Mutating a minibinder against an Anaeramoeba tripartite motif protein

The target was the tripartite motif-containing protein from Anaeramoeba flamelloides.

Target sequence: MKTNHPIQPKEKNSEVEIIWCDACLEDDRKVQAIVYCHDCEENLCEGCDSIHQIGKFRKHRRTDPKPNKNRTEKCPIHQNNKLSRYCKNCKKLICNECSFDHTNHETIAFDQPMDFYKELINEQKKCTKNHFERINEKFEQLNNSEEEMKSKKEKILSEISEFYLNQKKLLDLLEQNEIKLANDFF

Starting binder: PETLEERTERFLDQLGEAISDINSGRISPSEARRRLRAYMAENPDLAADPSLQLNIRMVRAMASYFEQ

The predicted pose of the binder on its target:
């Protein structure tokens, strides 16, 4: 026979786990989350969610709060395992169990010291710089095309103007001839 | 004014510093998450950029790993 005092349930919510705001929890405050933001990847209380009234944050997709065990940085293949390594060959985060699929690859554990992060960031900077160079090349191509179209438009307008100027000259000559004929009759 | 390329490079440097600091134990997982939130709020366009998600996820994954 259990010696526990009977707990009189007052509400059905006594069995519901409360999901805490991640931002508040980092400050050792337990404030209930009201949303999960998929773009921020955090459970947020009403106060911390207030940033989503501003600018581009209004477009973030927010749903009901998501339990920590379902939203942490877990392996997508082995959903119970934390990510623990980076594979340089595949350029992705893996768990210890995924390591069996990467045995001939160069992988780096998160607790391995040294220049792992420097190499990763330098590689990303290089890719970003190449991307900006390609964008600048395309922008320059578009500007050249725009200048060509502007030049063609100016040429067409000039030809139209010249045509009608010539027609006006012909009409003036005809008018002067008619005036002369009228004057010569008398 | 700071170009998009300059902002992107600064953002990557900030992420790299956070990764280095959490890897070496110089900051806690909580501090790393707070820094990441600030960096993402300062540059929401970069925070949404698909090409930068690996680095953002690295900060979060390392914070989660060391939070034991």
């Amino acid at each position: 026979m259990k010696t526990n005092h009977p707990i009189q349930p007052k509400e059905k919510n006594s069995e519901v786990e409360i999901i805490w705001c991640d931002a508040c929890l980092e400050d050792d405050r337990k404030v209930q989350a009201i949303v999960y933001c998929h773009d921020c990847e955090e459970n947020l209380c009403e106060g911390c969610d207030s940033i989503h009234q501003i600018g581009k944050f209004r477009k973030h997709r927010r749903t009901d709060p998501k339990p920590n065990k379902n939203r942490t940085e877990k392996c997508p293949i082995h959903q119970n395992n934390k990510l623990s390594r980076y594979c340089k060959n595949c350029k992705k985060l893996i768990c210890n169990e995924c390591s069996f699929d990467h045995t001939n690859h160069e992988t780096i554990a998160f607790d391995q010291p040294m220049d792992f992060y420097k190499e990763l960031i330098n590689e990303q900077k290089k890719c970003t710089k190449n991307h900006f160079e390609r964008i600048n090349e395309k922008f320059e191509q578009l500007n050249n095309s725009e200048e060509e179209m502007k030049s063609k438009k100016e040429k067409i307008l000039s030809e139209i103007s010249e045509f009608y100027l010539n027609q006006k000259k012909l009409l003036d000559l005809l008018e002067q001839n008619e005036i002369k004929l009228a004057n010569d009759f008398f | 004014p700071e170009t998009l390329e300059e902002r992107t490079e600064r953002f990557l440097d900030q992420l790299g510093e956070a990764i280095s600091d959490i890897n070496s134990g110089r900051i806690s997982p909580s501090e790393a998450r707070r820094r990441l939130r600030a960096y993402m709020a300062e540059n929401p366009d970069l925070a949404a950029d698909p090409s930068l998600q690996l680095n953002i996820r690295m900060v979060r994954a390392m914070a989660s790993y060391f939070e034991q």

All structures and changes in binding here were computed, not measured.

In round 1, mutating binder arginine 37 to tyrosine and alanine 61 to isoleucine left a far weaker predicted binder. Arg37 had formed salt bridges with target Glu26 and Glu42, while Ala61 had sat against target Leu83 and Phe110. The mutant could not be placed reliably, but lost charge pairing or crowding by isoleucine could have been responsible.

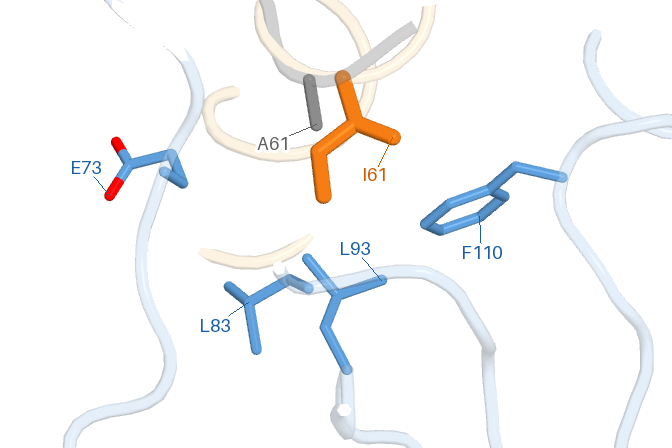
Alanine 61 to isoleucine near target Leu83 and Phe110, with the old side chain gray, the new one orange and target residues blue. Throughout, dashed lines are the polar contacts of just the one model drawn; the text goes by what most predictions agree on, which may be fewer bonds.

Following arginine 33 to glutamate and phenylalanine 66 to isoleucine in round 2, the binder was expected to bind much less tightly. Arg33 had touched target Glu26, and Phe66 had rested on target Phe110 and Asp111. No trustworthy complex emerged. Placing an acid beside an acid may have hurt, as may removing the aromatic ring.

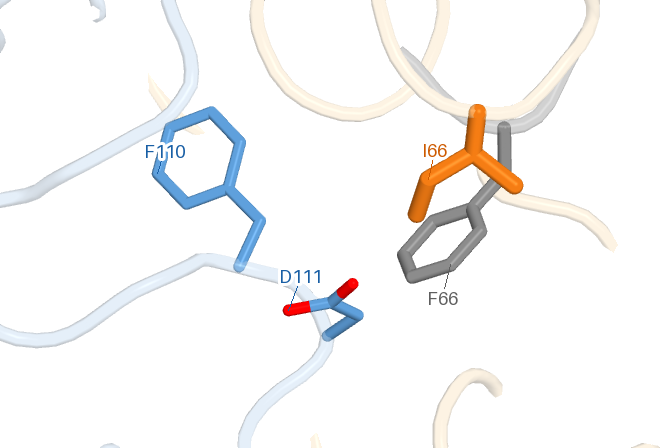
Phenylalanine 66 to isoleucine, overlaid on the parent's pose near target Phe110 and Asp111.

For round 3, the model suggested that serine 30 to histidine, tyrosine 65 to methionine and phenylalanine 66 to tryptophan hindered recognition of the target. Position 30 only grazed the target either way. Met65 lost the tyrosine's hydrogen bond to target Asp111, Trp66 no longer reached target Phe110, and binder Met58, Arg60 and Ala61 shed contacts too. This suggested a looser fit along the binder's fourth helix.

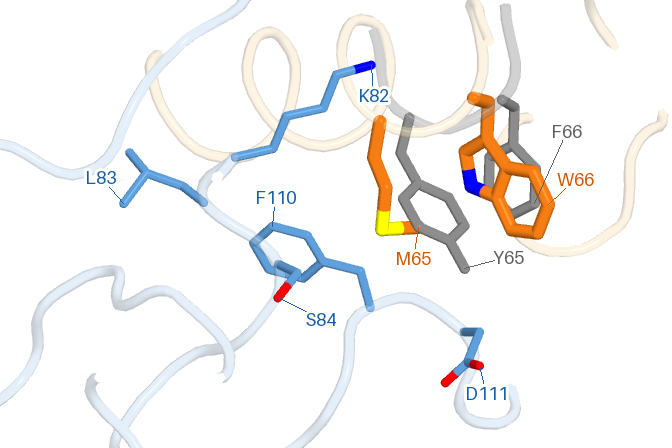
Tyrosine 65 to methionine and phenylalanine 66 to tryptophan near target Ser84, Phe110 and Asp111.

Applied in round 4, glutamate 9 to phenylalanine and tyrosine 65 to glutamate were predicted to be roughly neutral for binding. Phe9 gave up a salt bridge to target Lys125 but packed against it and Thr128. Glu65 gained a salt bridge to target Lys82 while sitting near the like charge of Asp111. The trades may have cancelled, and the parent sequence stayed unchanged.

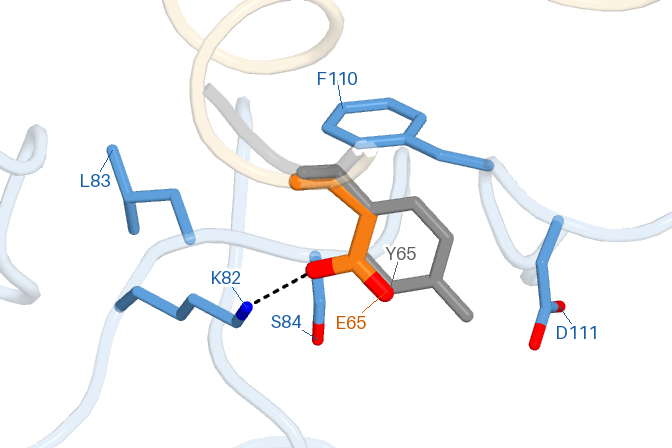
Tyrosine 65 to glutamate near target Lys82, Phe110 and Asp111.

In round 5, glutamate 5 to glutamine and asparagine 23 to histidine left about an equally good binder in the prediction. Position 5 still lay against target Phe132. His23 preserved the hydrogen bonds to the backbone of target Phe110 and Gln112 and added packing on Pro113 and Tyr117. Binder Glu9 lost its salt bridge, perhaps offsetting this, and neither mutation was kept.

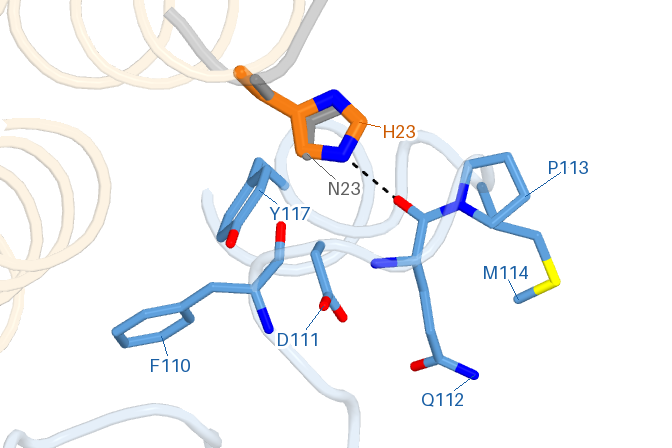
Asparagine 23 to histidine near target Phe110, Gln112, Pro113 and Tyr117.

Following arginine 57 to glutamine and glutamine 68 to methionine in round 6, the binder was predicted to bind more tightly. Arg57 had only brushed target Leu83 and Leu93, whereas the shorter, neutral Gln57 packed on Thr72 and Leu93 and hydrogen bonded to the Thr72 backbone. Position 68 stayed peripheral, making Gln57 the likelier contributor. Binder Arg33 also gained a salt bridge to target Glu41, while Arg37 lost its bridge to Glu42. Both mutations entered the parent sequence.

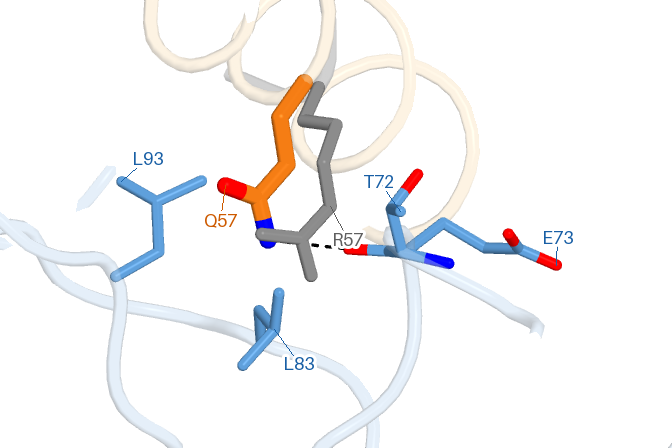
Arginine 57 to glutamine near target Thr72, Leu83 and Leu93.

For round 7, the model suggested that asparagine 23 to histidine and methionine 62 to phenylalanine had little effect on recognition. His23 retained the backbone hydrogen bonds and reached target Pro113 and Met114. Phe62 covered target Phe110 and Tyr117, just as methionine had. With small losses at binder Thr8, Glu9 and Phe66, there was no evident net gain, and the pair was not kept.

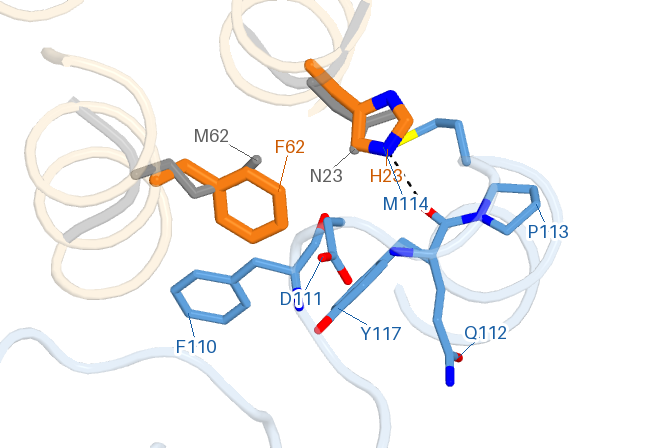
Asparagine 23 to histidine and methionine 62 to phenylalanine near target Phe110, Pro113 and Tyr117, with the parent overlaid on the new pose.

Applied in round 8, leucine 12 to glutamine, aspartate 13 to glutamine and methionine 62 to tyrosine were predicted to be highly detrimental. Leu12 had packed on target Gln124 and Lys125, Asp13 had paired with that lysine, and Met62 had touched target Phe110 and Tyr117. The mutant's pose was uncertain. Plausibly it suffered from losing a salt bridge while gaining polar groups at two hydrophobic contacts.

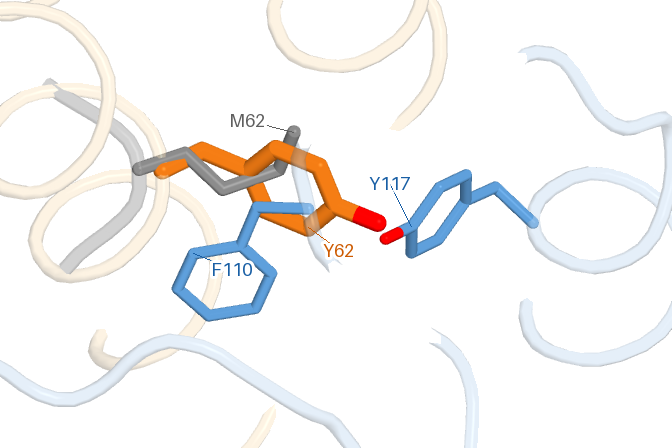
Methionine 62 to tyrosine, overlaid on the parent's pose near target Phe110 and Tyr117.

In round 9, glutamate 5 to lysine, arginine 33 to tryptophan and tyrosine 65 to asparagine left a much weaker predicted binder, with no dependable pose. The original residues had contacted target Phe132, Glu41 and the Phe110 loop, respectively. Tryptophan could not reproduce the salt bridge to Glu41, and asparagine offered less packing surface than tyrosine, but the effects could not be separated.

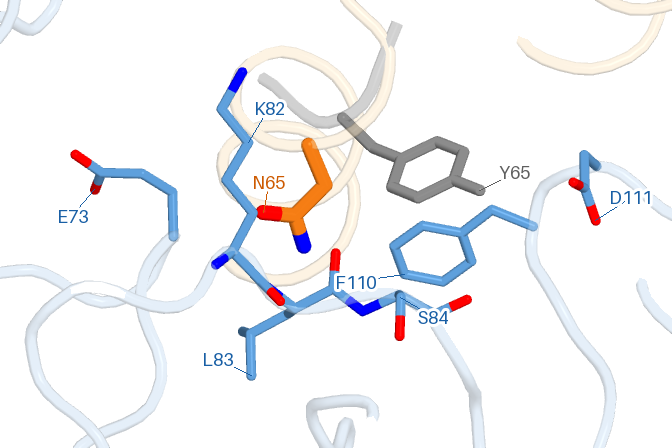
Tyrosine 65 to asparagine, overlaid on the parent's pose near target Ser84, Phe110 and Asp111.

Following asparagine 23 to isoleucine and serine 64 to tyrosine in round 10, the binder was expected to bind far less tightly. No convincing complex was found. Unlike asparagine or histidine, an isoleucine side chain cannot hydrogen bond to the backbone of target Phe110 and Gln112. Tyrosine may also have been too bulky where Ser64 had nestled against target Glu73 and Lys82.

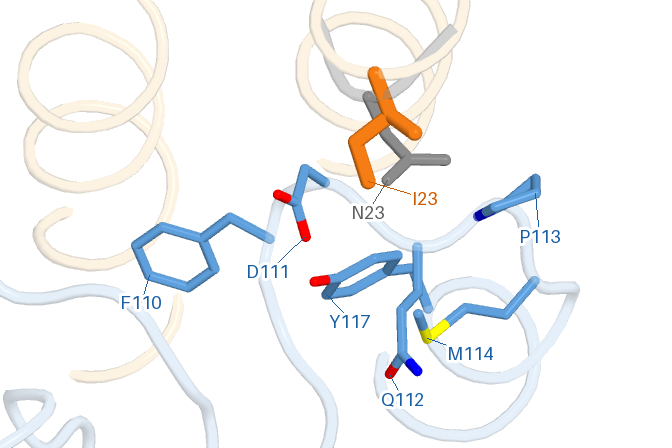
Asparagine 23 to isoleucine, overlaid on the parent's pose near target Phe110 and Gln112.

For round 11, the model suggested that leucine 4 to lysine and leucine 12 to isoleucine left recognition essentially unaffected. Lys4 still packed on target Phe132, presumably through its hydrocarbon stem. Ile12 retained target Gln124 and Lys125 and also reached Ile121. Both mutations seemed to preserve the existing packing, and the parent sequence stood.

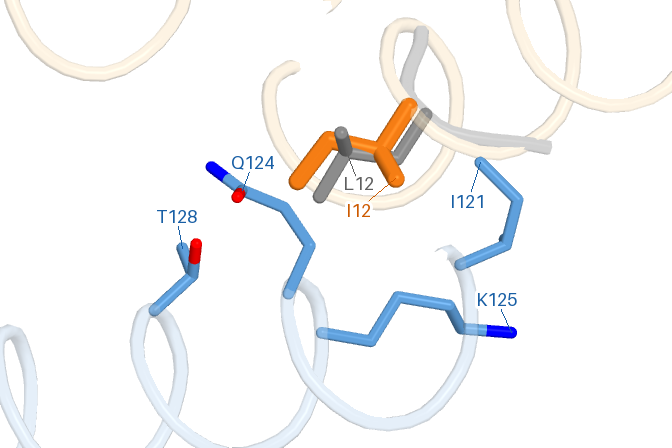
Leucine 12 to isoleucine near target Ile121, Gln124 and Lys125.

Applied in round 12, glutamate 5 to glutamine and asparagine 55 to histidine were predicted to benefit binding. Asn55 had hardly reached target Leu120, Ile121 and Gln124, but the larger histidine ring packed against them, apparently filling spare room along that helix. Binder Leu12 also gained target Ile121, although Glu9 lost its salt bridge. Gln5 merely retained the contact with target Phe132, so His55 seemed the likelier cause. Both were carried forward.

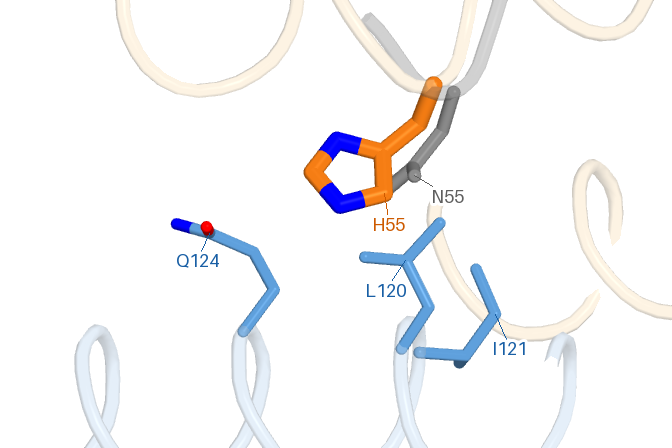
Asparagine 55 to histidine near target Leu120, Ile121 and Gln124.

In round 13, arginine 33 to tyrosine and glutamine 57 to valine left a far poorer predicted binder, whose placement was unreliable. Arg33 had paired with target Glu41, and Gln57 had hydrogen bonded to the backbone of target Thr72. Uncharged tyrosine and short, nonpolar valine could not recreate those interactions, which probably contributed.

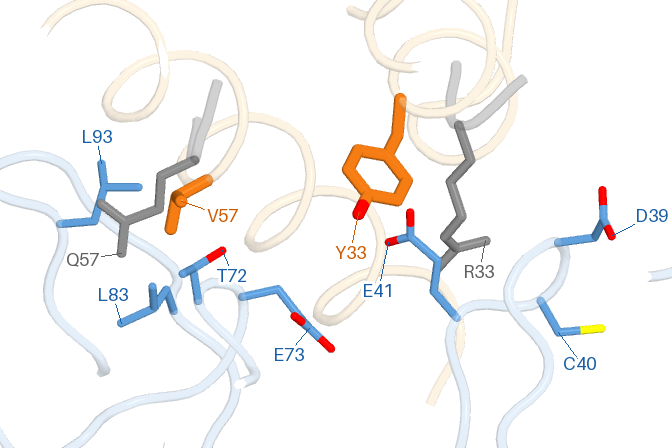
Arginine 33 to tyrosine and glutamine 57 to valine, overlaid on the parent's pose near target Glu41, Thr72 and Leu93.

Following serine 20 to glutamate and methionine 62 to phenylalanine in round 14, the binder was predicted to bind about as tightly as the parent sequence. Glu20 created a salt bridge with target Lys118, where serine had made no stable contact. Phe62 kept target Phe110 and exchanged Met114 for Phe116 and Tyr117. However, binder Asn23 lost its hydrogen bonds to the target backbone, possibly cancelling these gains. Neither mutation was adopted.

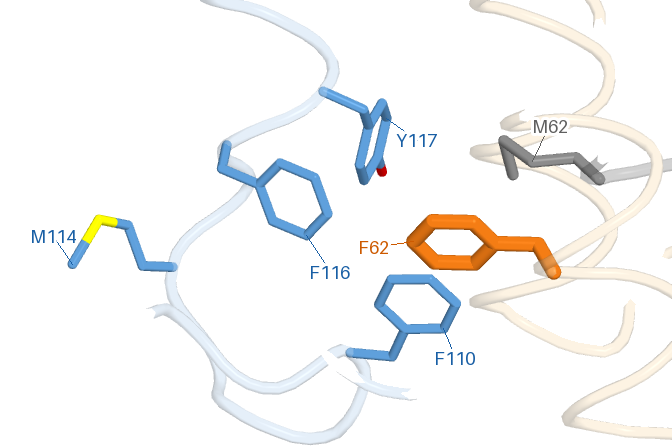
Methionine 62 to phenylalanine near target Phe110, Met114, Phe116 and Tyr117.

For round 15, the model suggested that asparagine 23 to histidine, methionine 62 to phenylalanine and glutamate 67 to glutamine enhanced recognition. His23 held the backbone of target Phe110 and Gln112 and traded contact with Met114 for Pro113, while Phe62 packed on target Phe110 and Phe116. Gln67 stayed marginal but removed a negative charge near target Glu42. The first two mutations had been neutral in round 7, so the gain may have depended on Gln67 or on the updated parent. All three joined the parent sequence.

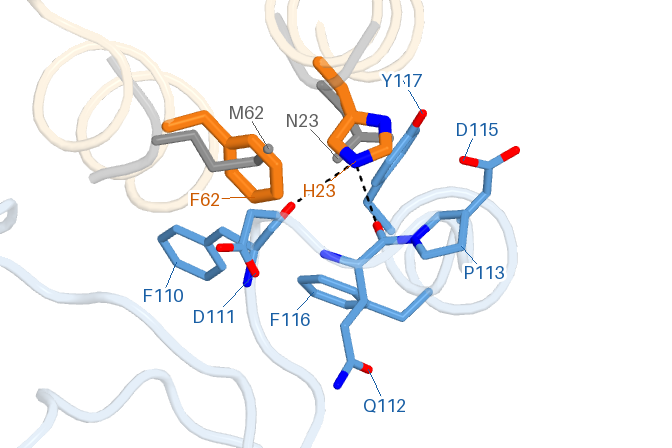
Asparagine 23 to histidine and methionine 62 to phenylalanine near target Phe110, Gln112, Pro113 and Phe116.

Applied in round 16, aspartate 13 to glutamate and leucine 15 to alanine were predicted to be detrimental to binding. Glu13 kept the salt bridge to target Lys125, and position 15 only skimmed the target either way, so their contacts did not explain the drop. Binder Ser20, Arg37 and Leu52 lost packing, perhaps because the smaller alanine supported the binder's fold less well.

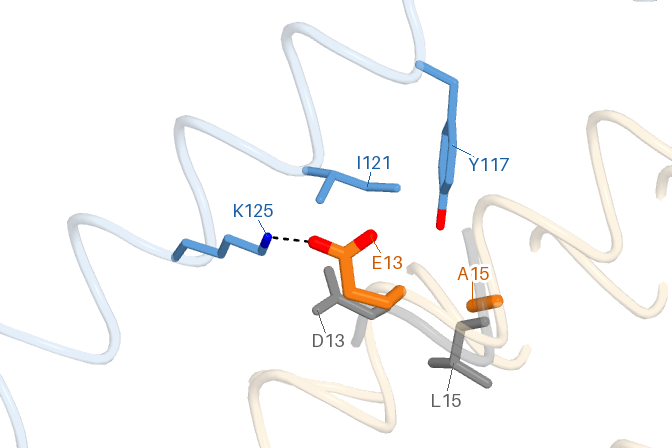
Aspartate 13 to glutamate and leucine 15 to alanine near target Tyr117, Ile121 and Lys125.

In round 17, arginine 33 to proline and serine 64 to glycine left a weaker predicted binder. Pro33 still touched target Glu41 but lost the salt bridge and the hydrogen bond to the Cys40 backbone. Gly64 kept its backbone hydrogen bond to target Lys82 but no longer packed on Glu73. Both replacements also tend to destabilize helices, which may have added to the cost.

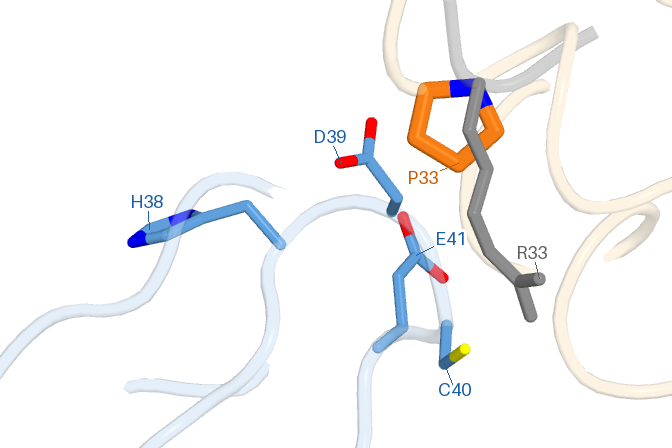
Arginine 33 to proline near target Cys40 and Glu41.

Following aspartate 13 to tyrosine and glycine 16 to methionine in round 18, the binder was expected to bind less tightly. Tyr13 lost the salt bridge to target Lys125 and found no lasting contact. Met16 packed on target Ile121, which glycine had only grazed, but binder Thr8, Ser20 and Gln57 lost contacts. The added bulk apparently did not compensate.

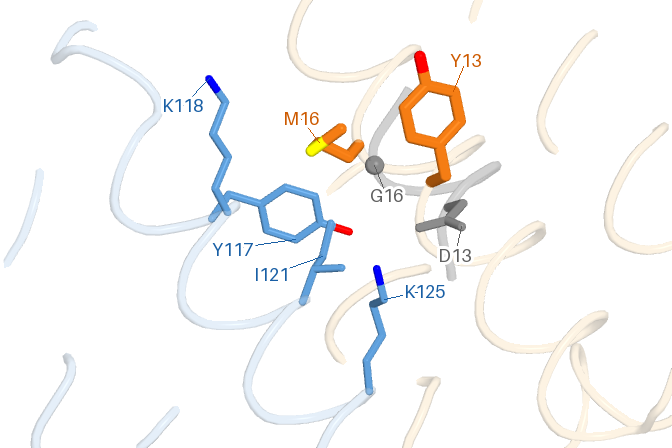
Aspartate 13 to tyrosine and glycine 16 to methionine near target Ile121 and Lys125.

The best design came from round 15 and carried Gln5, His23, His55, Gln57, Phe62, Gln67 and Met68. It was predicted to bind far better than the starting binder, with a confidently modelled interface.

Final binder: PETLQERTERFLDQLGEAISDIHSGRISPSEARRRLRAYMAENPDLAADPSLQLHIQMVRAFASYFQM

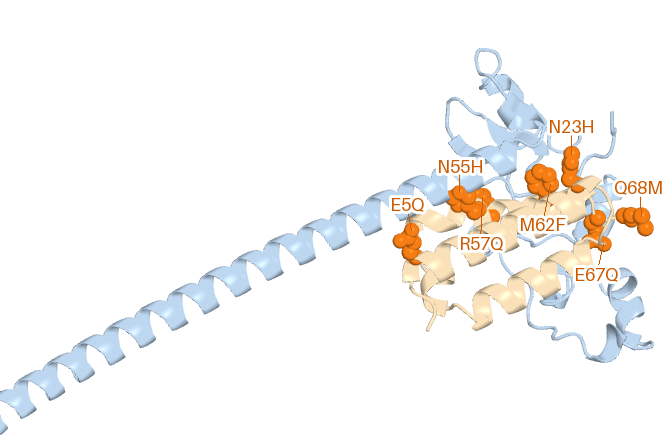
The final complex, with the target pale blue, the binder pale orange and the mutated side chains as orange spheres.

Overall, the predictions favored hydrophobic packing around target Phe110, from a small Ala61 and aromatic residues at binder positions 62 and 66. Tyr65 fitted there too, although glutamate was tolerated in one combination. Along the target helix from Tyr117 to Phe132, they favored leucine or isoleucine at binder position 12, histidine at 55 and the packing of Ile19 and Met58. The preferred polar contacts were binder His23 to the backbone of target Phe110 and Gln112, Gln57 to the Thr72 backbone, Asp13 to Lys125, and Arg33, Arg37 and Arg60 to the acidic patch at Asp39 and Glu41.

The predictions disfavored designs that replaced Arg33, Arg37 or Asp13, put aliphatic side chains at 23 or 57, added bulk at 61 or 64, or introduced proline and glycine into helices. Because mutations always came in groups, these preferences were inferences, and no single position was tested alone.